Shaping a minibinder for a Rubinisphaera response regulator receiver

The surface this binder covers is a patchwork of loops and short helical stretches, with charged and polar side chains lying beside a hydrophobic patch near the end of the chain. It belongs to a response regulator receiver from Rubinisphaera, and the sequence used may be just one domain of the protein.

Target sequence: MTLTSRHVVVLEDCDEDFATVKEASTQWSQPVRITRFTQLQPALEAIEQESFEPPVLFLLDLSVPGGSGLELLQAIKKHARLRVIPTVILSTTDNPAEIRSCYKAHANAFHMKEMETPRMVNLVSSIFQYWLGRVRLVDPARNLLRG

Starting design: SALDEILLEQAIAIIRQLVKDLRAGRTEGTDRLVAQFKSVVNRMSKPLRNYMKHLLQDMIKYAQEELAETGSENVAKLIEGLRRMLEVVKEALA

Computed backbone of the complex, before any changes:
Amino acid sequence: MTLTSRHVVVLEDCDEDFATVKEASTQWSQPVRITRFTQLQPALEAIEQESFEPPVLFLLDLSVPGGSGLELLQAIKKHARLRVIPTVILSTTDNPAEIRSCYKAHANAFHMKEMETPRMVNLVSSIFQYWLGRVRLVDPARNLLRG
Amino acid sequence: SALDEILLEQAIAIIRQLVKDLRAGRTEGTDRLVAQFKSVVNRMSKPLRNYMKHLLQDMIKYAQEELAETGSENVAKLIEGLRRMLEVVKEALA
Repeated sequence: MTLTSRHVVVLEDCDEDFATVKEASTQWSQPVRITRFTQLQPALEAIEQESFEPPVLFLLDLSVPGGSGLELLQAIKKHARLRVIPTVILSTTDNPAEIRSCYKAHANAFHMKEMETPRMVNLVSSIFQYWLGRVRLVDPARNLLRG
Repeated sequence: SALDEILLEQAIAIIRQLVKDLRAGRTEGTDRLVAQFKSVVNRMSKPLRNYMKHLLQDMIKYAQEELAETGSENVAKLIEGLRRMLEVVKEALA
């Protein structure tokens, strides 16, 4: 593979939970660059403006200041260019109504956060292993160069 | 928006032609393609210009990796053409 780094956008306001994401990223065999949002509104503005390099994965906590990560999920999946990017939900709860709402909004996966740090790191590592290592992703830049 | 979709399709077609020409060593059409690309970019919304900037940056990064692996003079010319297009987008965003 000629890809040198993978960009992941994360919506997570909790520093402890974000630290587990960073730890999992350092265990990944290729460089991972993370753009973190801690509040809903700056993330929504960045989606609208396309002010960040498109990631290969969105990883969203549902509970953040200013609203719900469901709103960001909806914005991503309604976006003409970003909707093809895998969007995975991490949530402290797994009630059936929230799970249904996320999948109706086209979430690619929904995971309940683990309470113990080692298990949480393992969960995020599994997410990275699957979505960054196994999944074939839409890559417009590479497709254009093949021409 | 419907306009942005049209402009994106036009920009992609111009970029694809640039890649095809430069990979084949044909350079005589490059100035025209860059000028056509500039015309399309000047009509884009700011978010679409940001997308184009990121797209071209990724293309250049991948082409630089290919140049390092192959030493191809045509890939070097492709990188220069893509850099000219990236500069067009950056100027439109300024």

The binder has 94 residues and meets the target mainly through its first and third helices. Each step makes one replacement in the best design so far and compares the two. All structures and binding outcomes here are computed predictions, and none comes from an assay.

What does p.Met59Glu do in the third helix, where the binder's methionine rests against target residues Ala141, Leu144 and Leu145?

Result: It is computed to be strongly unfavorable, and methionine stays. The variant cannot be placed on the target reliably. A likely reason is the cost of burying a carboxylate among nonpolar side chains that cannot replace the water it loses.

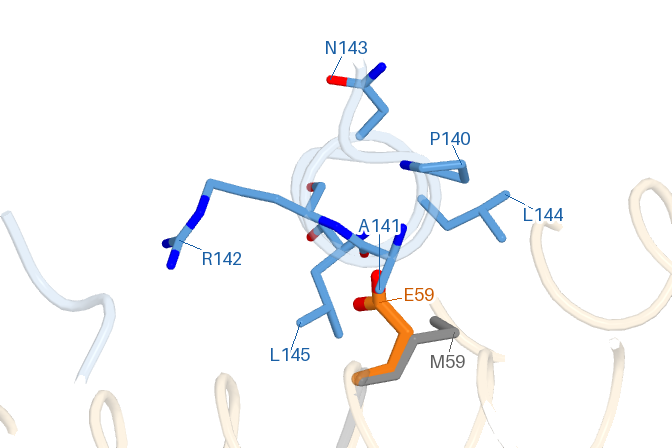
The site of p.Met59Glu, with the variant laid onto the earlier pose, shows the old side chain in gray, the new one in orange and target residues Pro140 to Leu145 in blue. In every panel, a dashed line is a polar contact in that particular model; some don't hold up in repeat predictions, and the text doesn't count them.

How does p.His54Phe fare? This third-helix histidine hydrogen bonds to the backbone of target Glu50 and Phe52 and lies against Phe52, Glu53 and Pro54.

Result: The variant is predicted to bind better and becomes the best design so far. Phenylalanine gives up the hydrogen bonds but covers the target loop from Ser51 to Pro54, while binder Pro47 gains contact with target Glu50. A broad, less polar ring seems to suit this loop better than those bonds do.

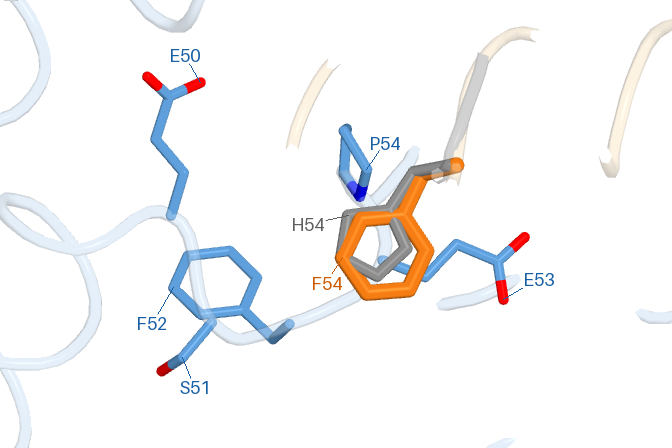
Here p.His54Phe appears beside target residues Glu50 to Pro54.

Binder Ala63, further along the same helix, touches target Leu145. What happens with p.Ala63Leu?

Result: Predicted binding holds level, so alanine remains. Leucine meets the same Leu145 and finds no other partner, which may be why its extra bulk earns nothing.

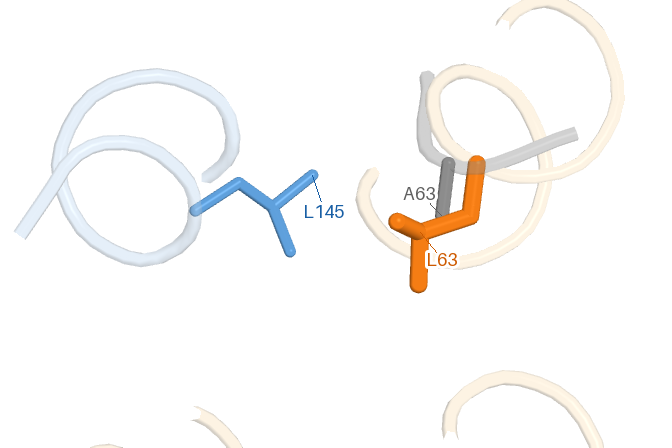
The p.Ala63Leu replacement is drawn with target Leu145.

What about p.Asp58Asn, where the third helix holds an aspartate close to the similarly charged target Glu53?

Result: This replacement is predicted to stabilize the complex, and it joins Phe54 in the best design so far. Asparagine hydrogen bonds to Glu53, and binder Tyr51 gains contact with target Pro54. The amide keeps roughly the aspartate's shape while presumably relieving the repulsion between two negative charges.

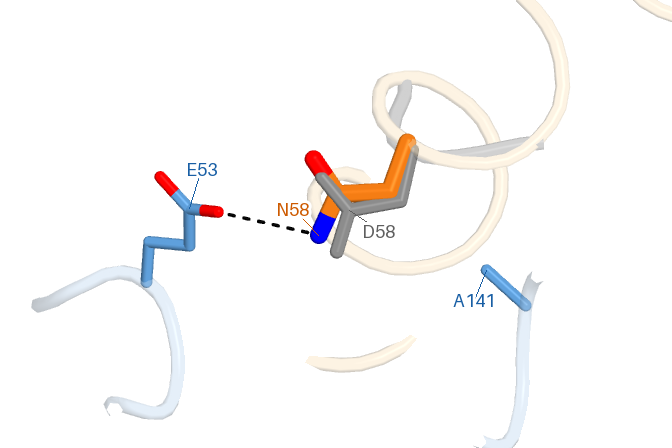
Target Glu53 and Ala141 accompany p.Asp58Asn.

Binder Tyr62 hydrogen bonds to target Asp139 and leans on that residue, Ala141, Arg142 and Leu145. How does p.Tyr62His compare?

Result: The two perform alike in silico, and tyrosine is kept. Histidine loses Asp139 but retains the other neighbors and hydrogen bonds to Arg142. Binder Glu65 gains a salt bridge to that arginine, while binder Ala63 leaves target Leu145. The gains and losses plausibly cancel.

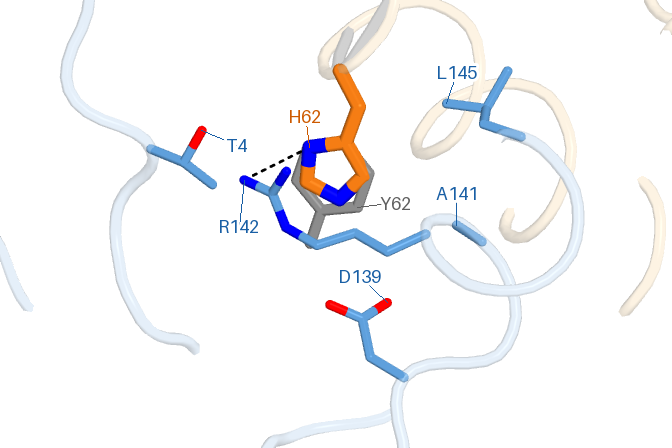
This view of p.Tyr62His includes target Thr4, Asp139, Ala141, Arg142 and Leu145.

In the fourth helix, binder Leu78 only grazes target Leu145. What is the effect of p.Leu78Val?

Result: The computed effect is neutral, so leucine stays. Valine makes the same faint contact, although binder Tyr62 loses touch with Leu145. The position looks too peripheral for this trimming to matter.

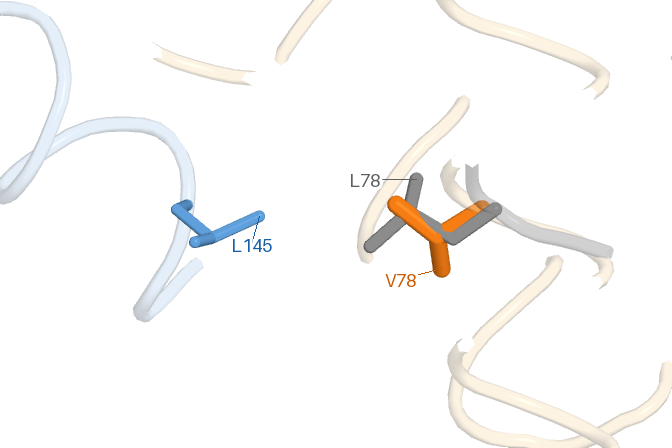
Target Leu145 is shown near p.Leu78Val.

What follows from p.Arg23Met, given that this first-helix arginine hydrogen bonds to the backbone of target Leu145?

Result: The variant is predicted to bind about as well and is not adopted. Methionine makes no lasting contact with the target, and binder Ala63 also parts from Leu145. The hydrogen bond appears dispensable, perhaps because water can stand in for it.

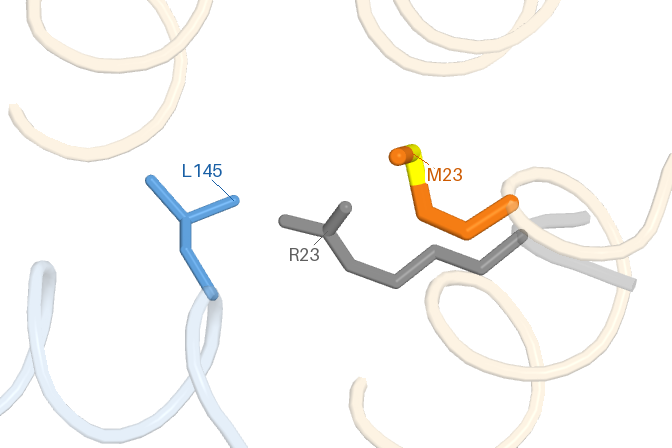
A close-up sets p.Arg23Met beside target Leu145.

Near the start of the third helix, binder Asn50 hydrogen bonds to the backbone of target Gln49 and sits against Glu50. How does p.Asn50Phe do?

Result: It underperforms by a wide margin in silico, and asparagine is retained. No dependable bound arrangement emerges. Phenylalanine cannot supply the hydrogen bond and may be too large for this polar spot, though the step cannot separate those explanations.

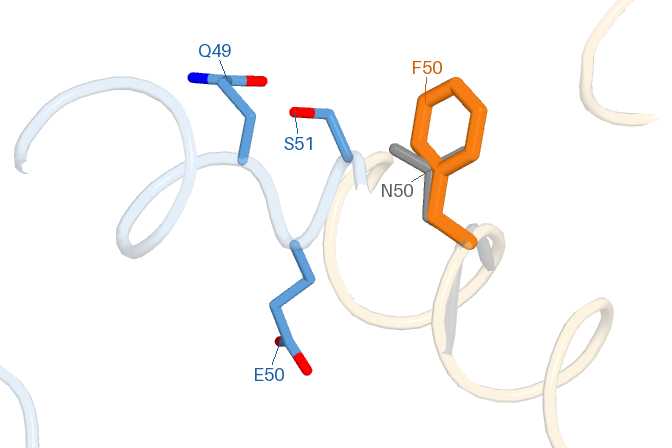
With the variant laid onto the earlier pose, p.Asn50Phe is shown by target Gln49, Glu50 and Ser51.

What does p.Asn58Gly do to the binder position that now hydrogen bonds to target Glu53?

Result: Predicted binding is essentially unchanged, and Asn58 carries on. Glycine loses the bond and merely brushes target Ala141. This suggests that the earlier gain came mostly from removing aspartate's charge, with the new hydrogen bond adding little.

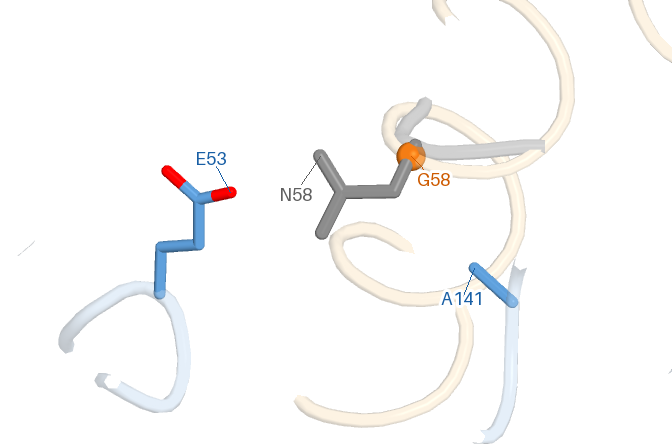
The p.Asn58Gly replacement appears with target Glu53 and Ala141.

Binder Met59 still nestles against target Ala141, Leu144 and Leu145. How does p.Met59Val fare?

Result: It comes out even in silico, leaving methionine in place. Valine reaches all three residues. Binder Ile15 picks up target Leu144, while binder Val19 and Tyr62 lose target Leu145. Taken with the glutamate variant, this implies that nonpolar character matters more here than length.

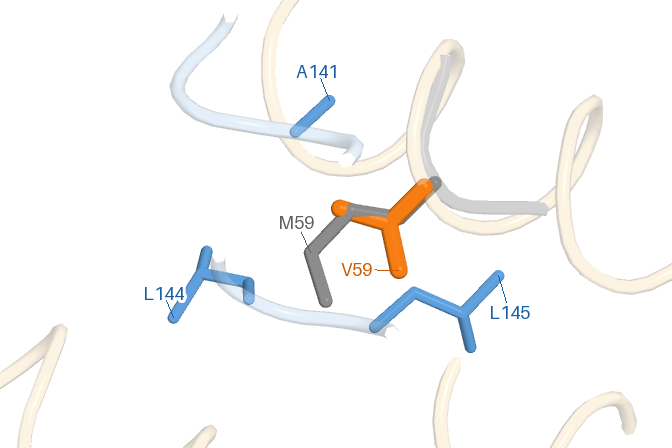
Target Ala141, Leu144 and Leu145 are drawn around p.Met59Val.

What happens with p.Tyr51Val, which replaces a third-helix ring that contacts target Pro54 and Arg81?

Result: The replacement is predicted to destabilize the complex severely, so tyrosine stays. Valine only skims a different set of target residues, Ser126, Gln129, Tyr130 and Val135, which points to a shifted binder. Binder Glu5 loses its salt bridge to target Arg81, binder Leu48 leaves that arginine, and binder Asn50 leaves target Glu50. The large ring probably anchors the binder by spanning a gap that valine cannot.

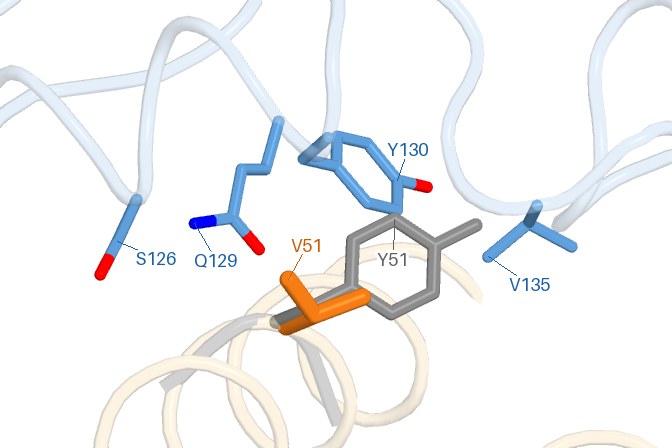
With the old binder laid onto the new pose, p.Tyr51Val is shown near target Ser126, Gln129, Tyr130 and Val135.

How does p.Ala63Val affect the spot where the binder's alanine meets target Leu145?

Result: It is computed to be neither favorable nor unfavorable, and alanine is kept. Valine, like leucine, touches only Leu145. The position apparently has room for larger nonpolar groups without rewarding them.

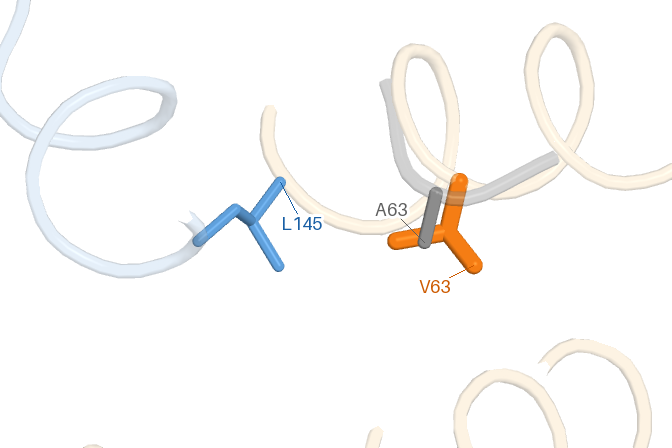
This close-up pairs p.Ala63Val with target Leu145.

Binder Phe54 lies across target Ser51, Phe52, Glu53 and Pro54. What does p.Phe54Tyr bring?

Result: The two rings are predicted to bind similarly, so phenylalanine remains. Tyrosine keeps those contacts and adds a hydrogen bond to the Ser51 backbone, while binder Tyr62 gains target Thr4. The six-membered ring they share seems to do the useful work.

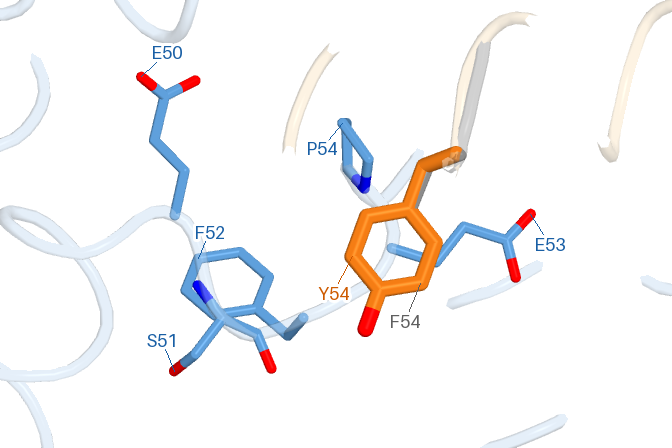
Target residues Glu50 to Pro54 are shown alongside p.Phe54Tyr.

Toward the end of the third helix, binder Glu65 hydrogen bonds to target Thr4. How does p.Glu65Met compare?

Result: There is no clear difference in silico, and glutamate stays. Methionine rests against target Thr2 and Thr4, and binder Tyr62 also reaches Thr4. Nonpolar contact may make up for the lost bond.

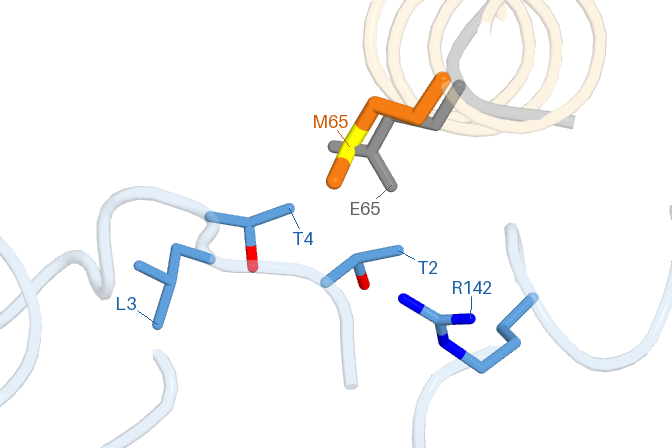
The view of p.Glu65Met includes target Thr2, Leu3, Thr4 and Arg142.

What about p.Glu69Asp, where the binder's third helix makes only glancing contact with target Met1?

Result: The predicted stability of the complex holds steady, and the replacement is set aside. The shorter aspartate has no consistent target partner, but there was probably little to lose.

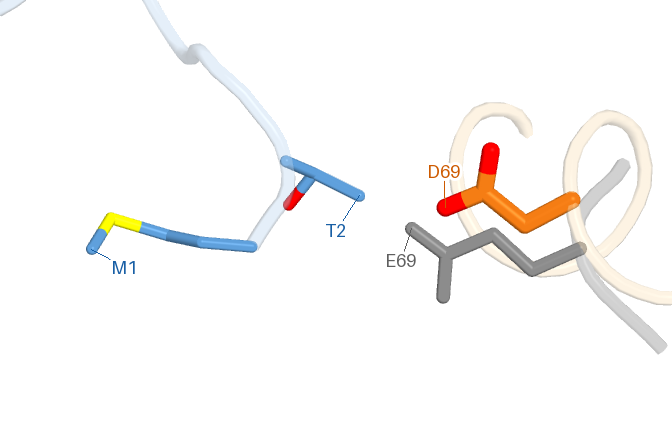
Target Met1 and Thr2 are drawn with p.Glu69Asp.

In the first helix, binder Leu8 sits against target Arg81. What does p.Leu8Tyr do there?

Result: The variant matches the best design so far in silico, and leucine is retained. Tyrosine contacts the same arginine. Aromatic rings can stack on arginine, but this one seems to offer no more than leucine does.

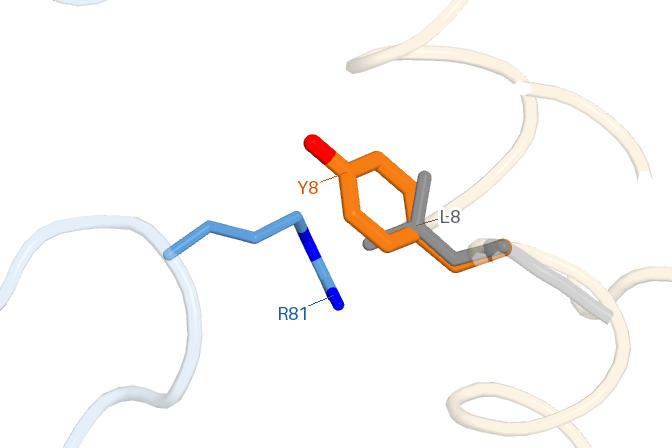
The p.Leu8Tyr replacement is shown next to target Arg81.

Binder Gly81, in the fourth helix, has no regular contact with the target. How does p.Gly81Ala fare?

Result: It is computed to be neutral, so glycine stays. Alanine also remains clear of the target. The salt bridge between binder Glu5 and target Arg81 disappears, a change the local contacts do not explain.

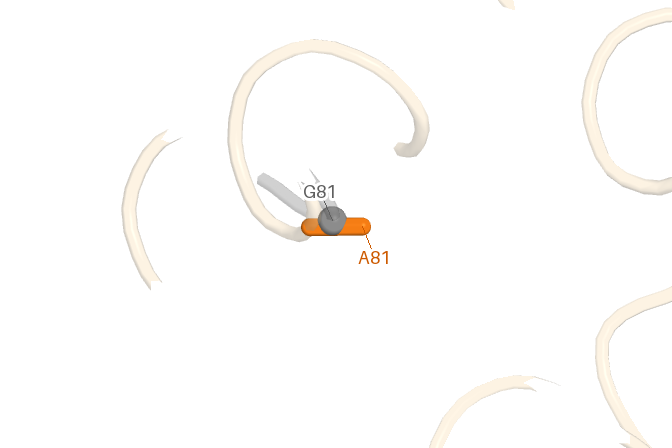
The p.Gly81Ala replacement appears with no target residue close enough to draw.

The best design overall carries p.His54Phe/p.Asp58Asn. It is predicted to bind far better than the starting design, and its interface is modelled with confidence.

Final design: SALDEILLEQAIAIIRQLVKDLRAGRTEGTDRLVAQFKSVVNRMSKPLRNYMKFLLQNMIKYAQEELAETGSENVAKLIEGLRRMLEVVKEALA

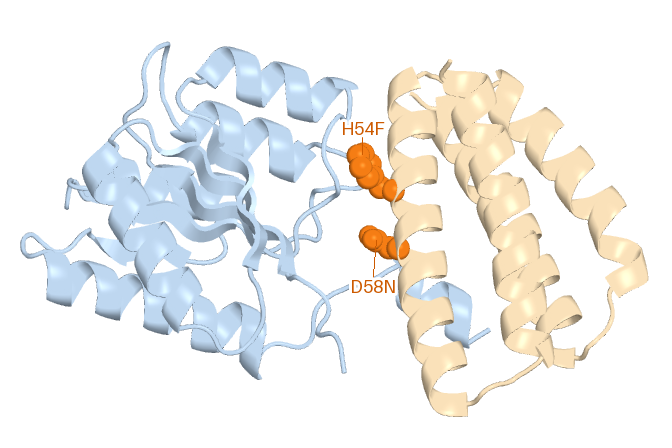
The whole final complex shows the target in pale blue, the binder in pale orange and the side chains that differ from the start as orange spheres.

The predictions favor a binder whose third helix carries the interface. Binder position 51 wants a large ring like tyrosine against target Pro54 and Arg81, and position 54 wants phenylalanine or tyrosine over the target's Ser51 to Pro54 loop. Position 58 does best uncharged beside target Glu53. Position 59 needs a nonpolar side chain, such as methionine or valine, for target Ala141, Leu144 and Leu145, and position 50 favors the small, polar asparagine near the backbone of target Gln49. Binder positions 8, 23, 62, 63, 65, 69, 78 and 81 tolerate the replacements tried. The predictions argue against negative charge at binder positions 58 and 59, a bulky ring at 50 and a small side chain like valine at 51.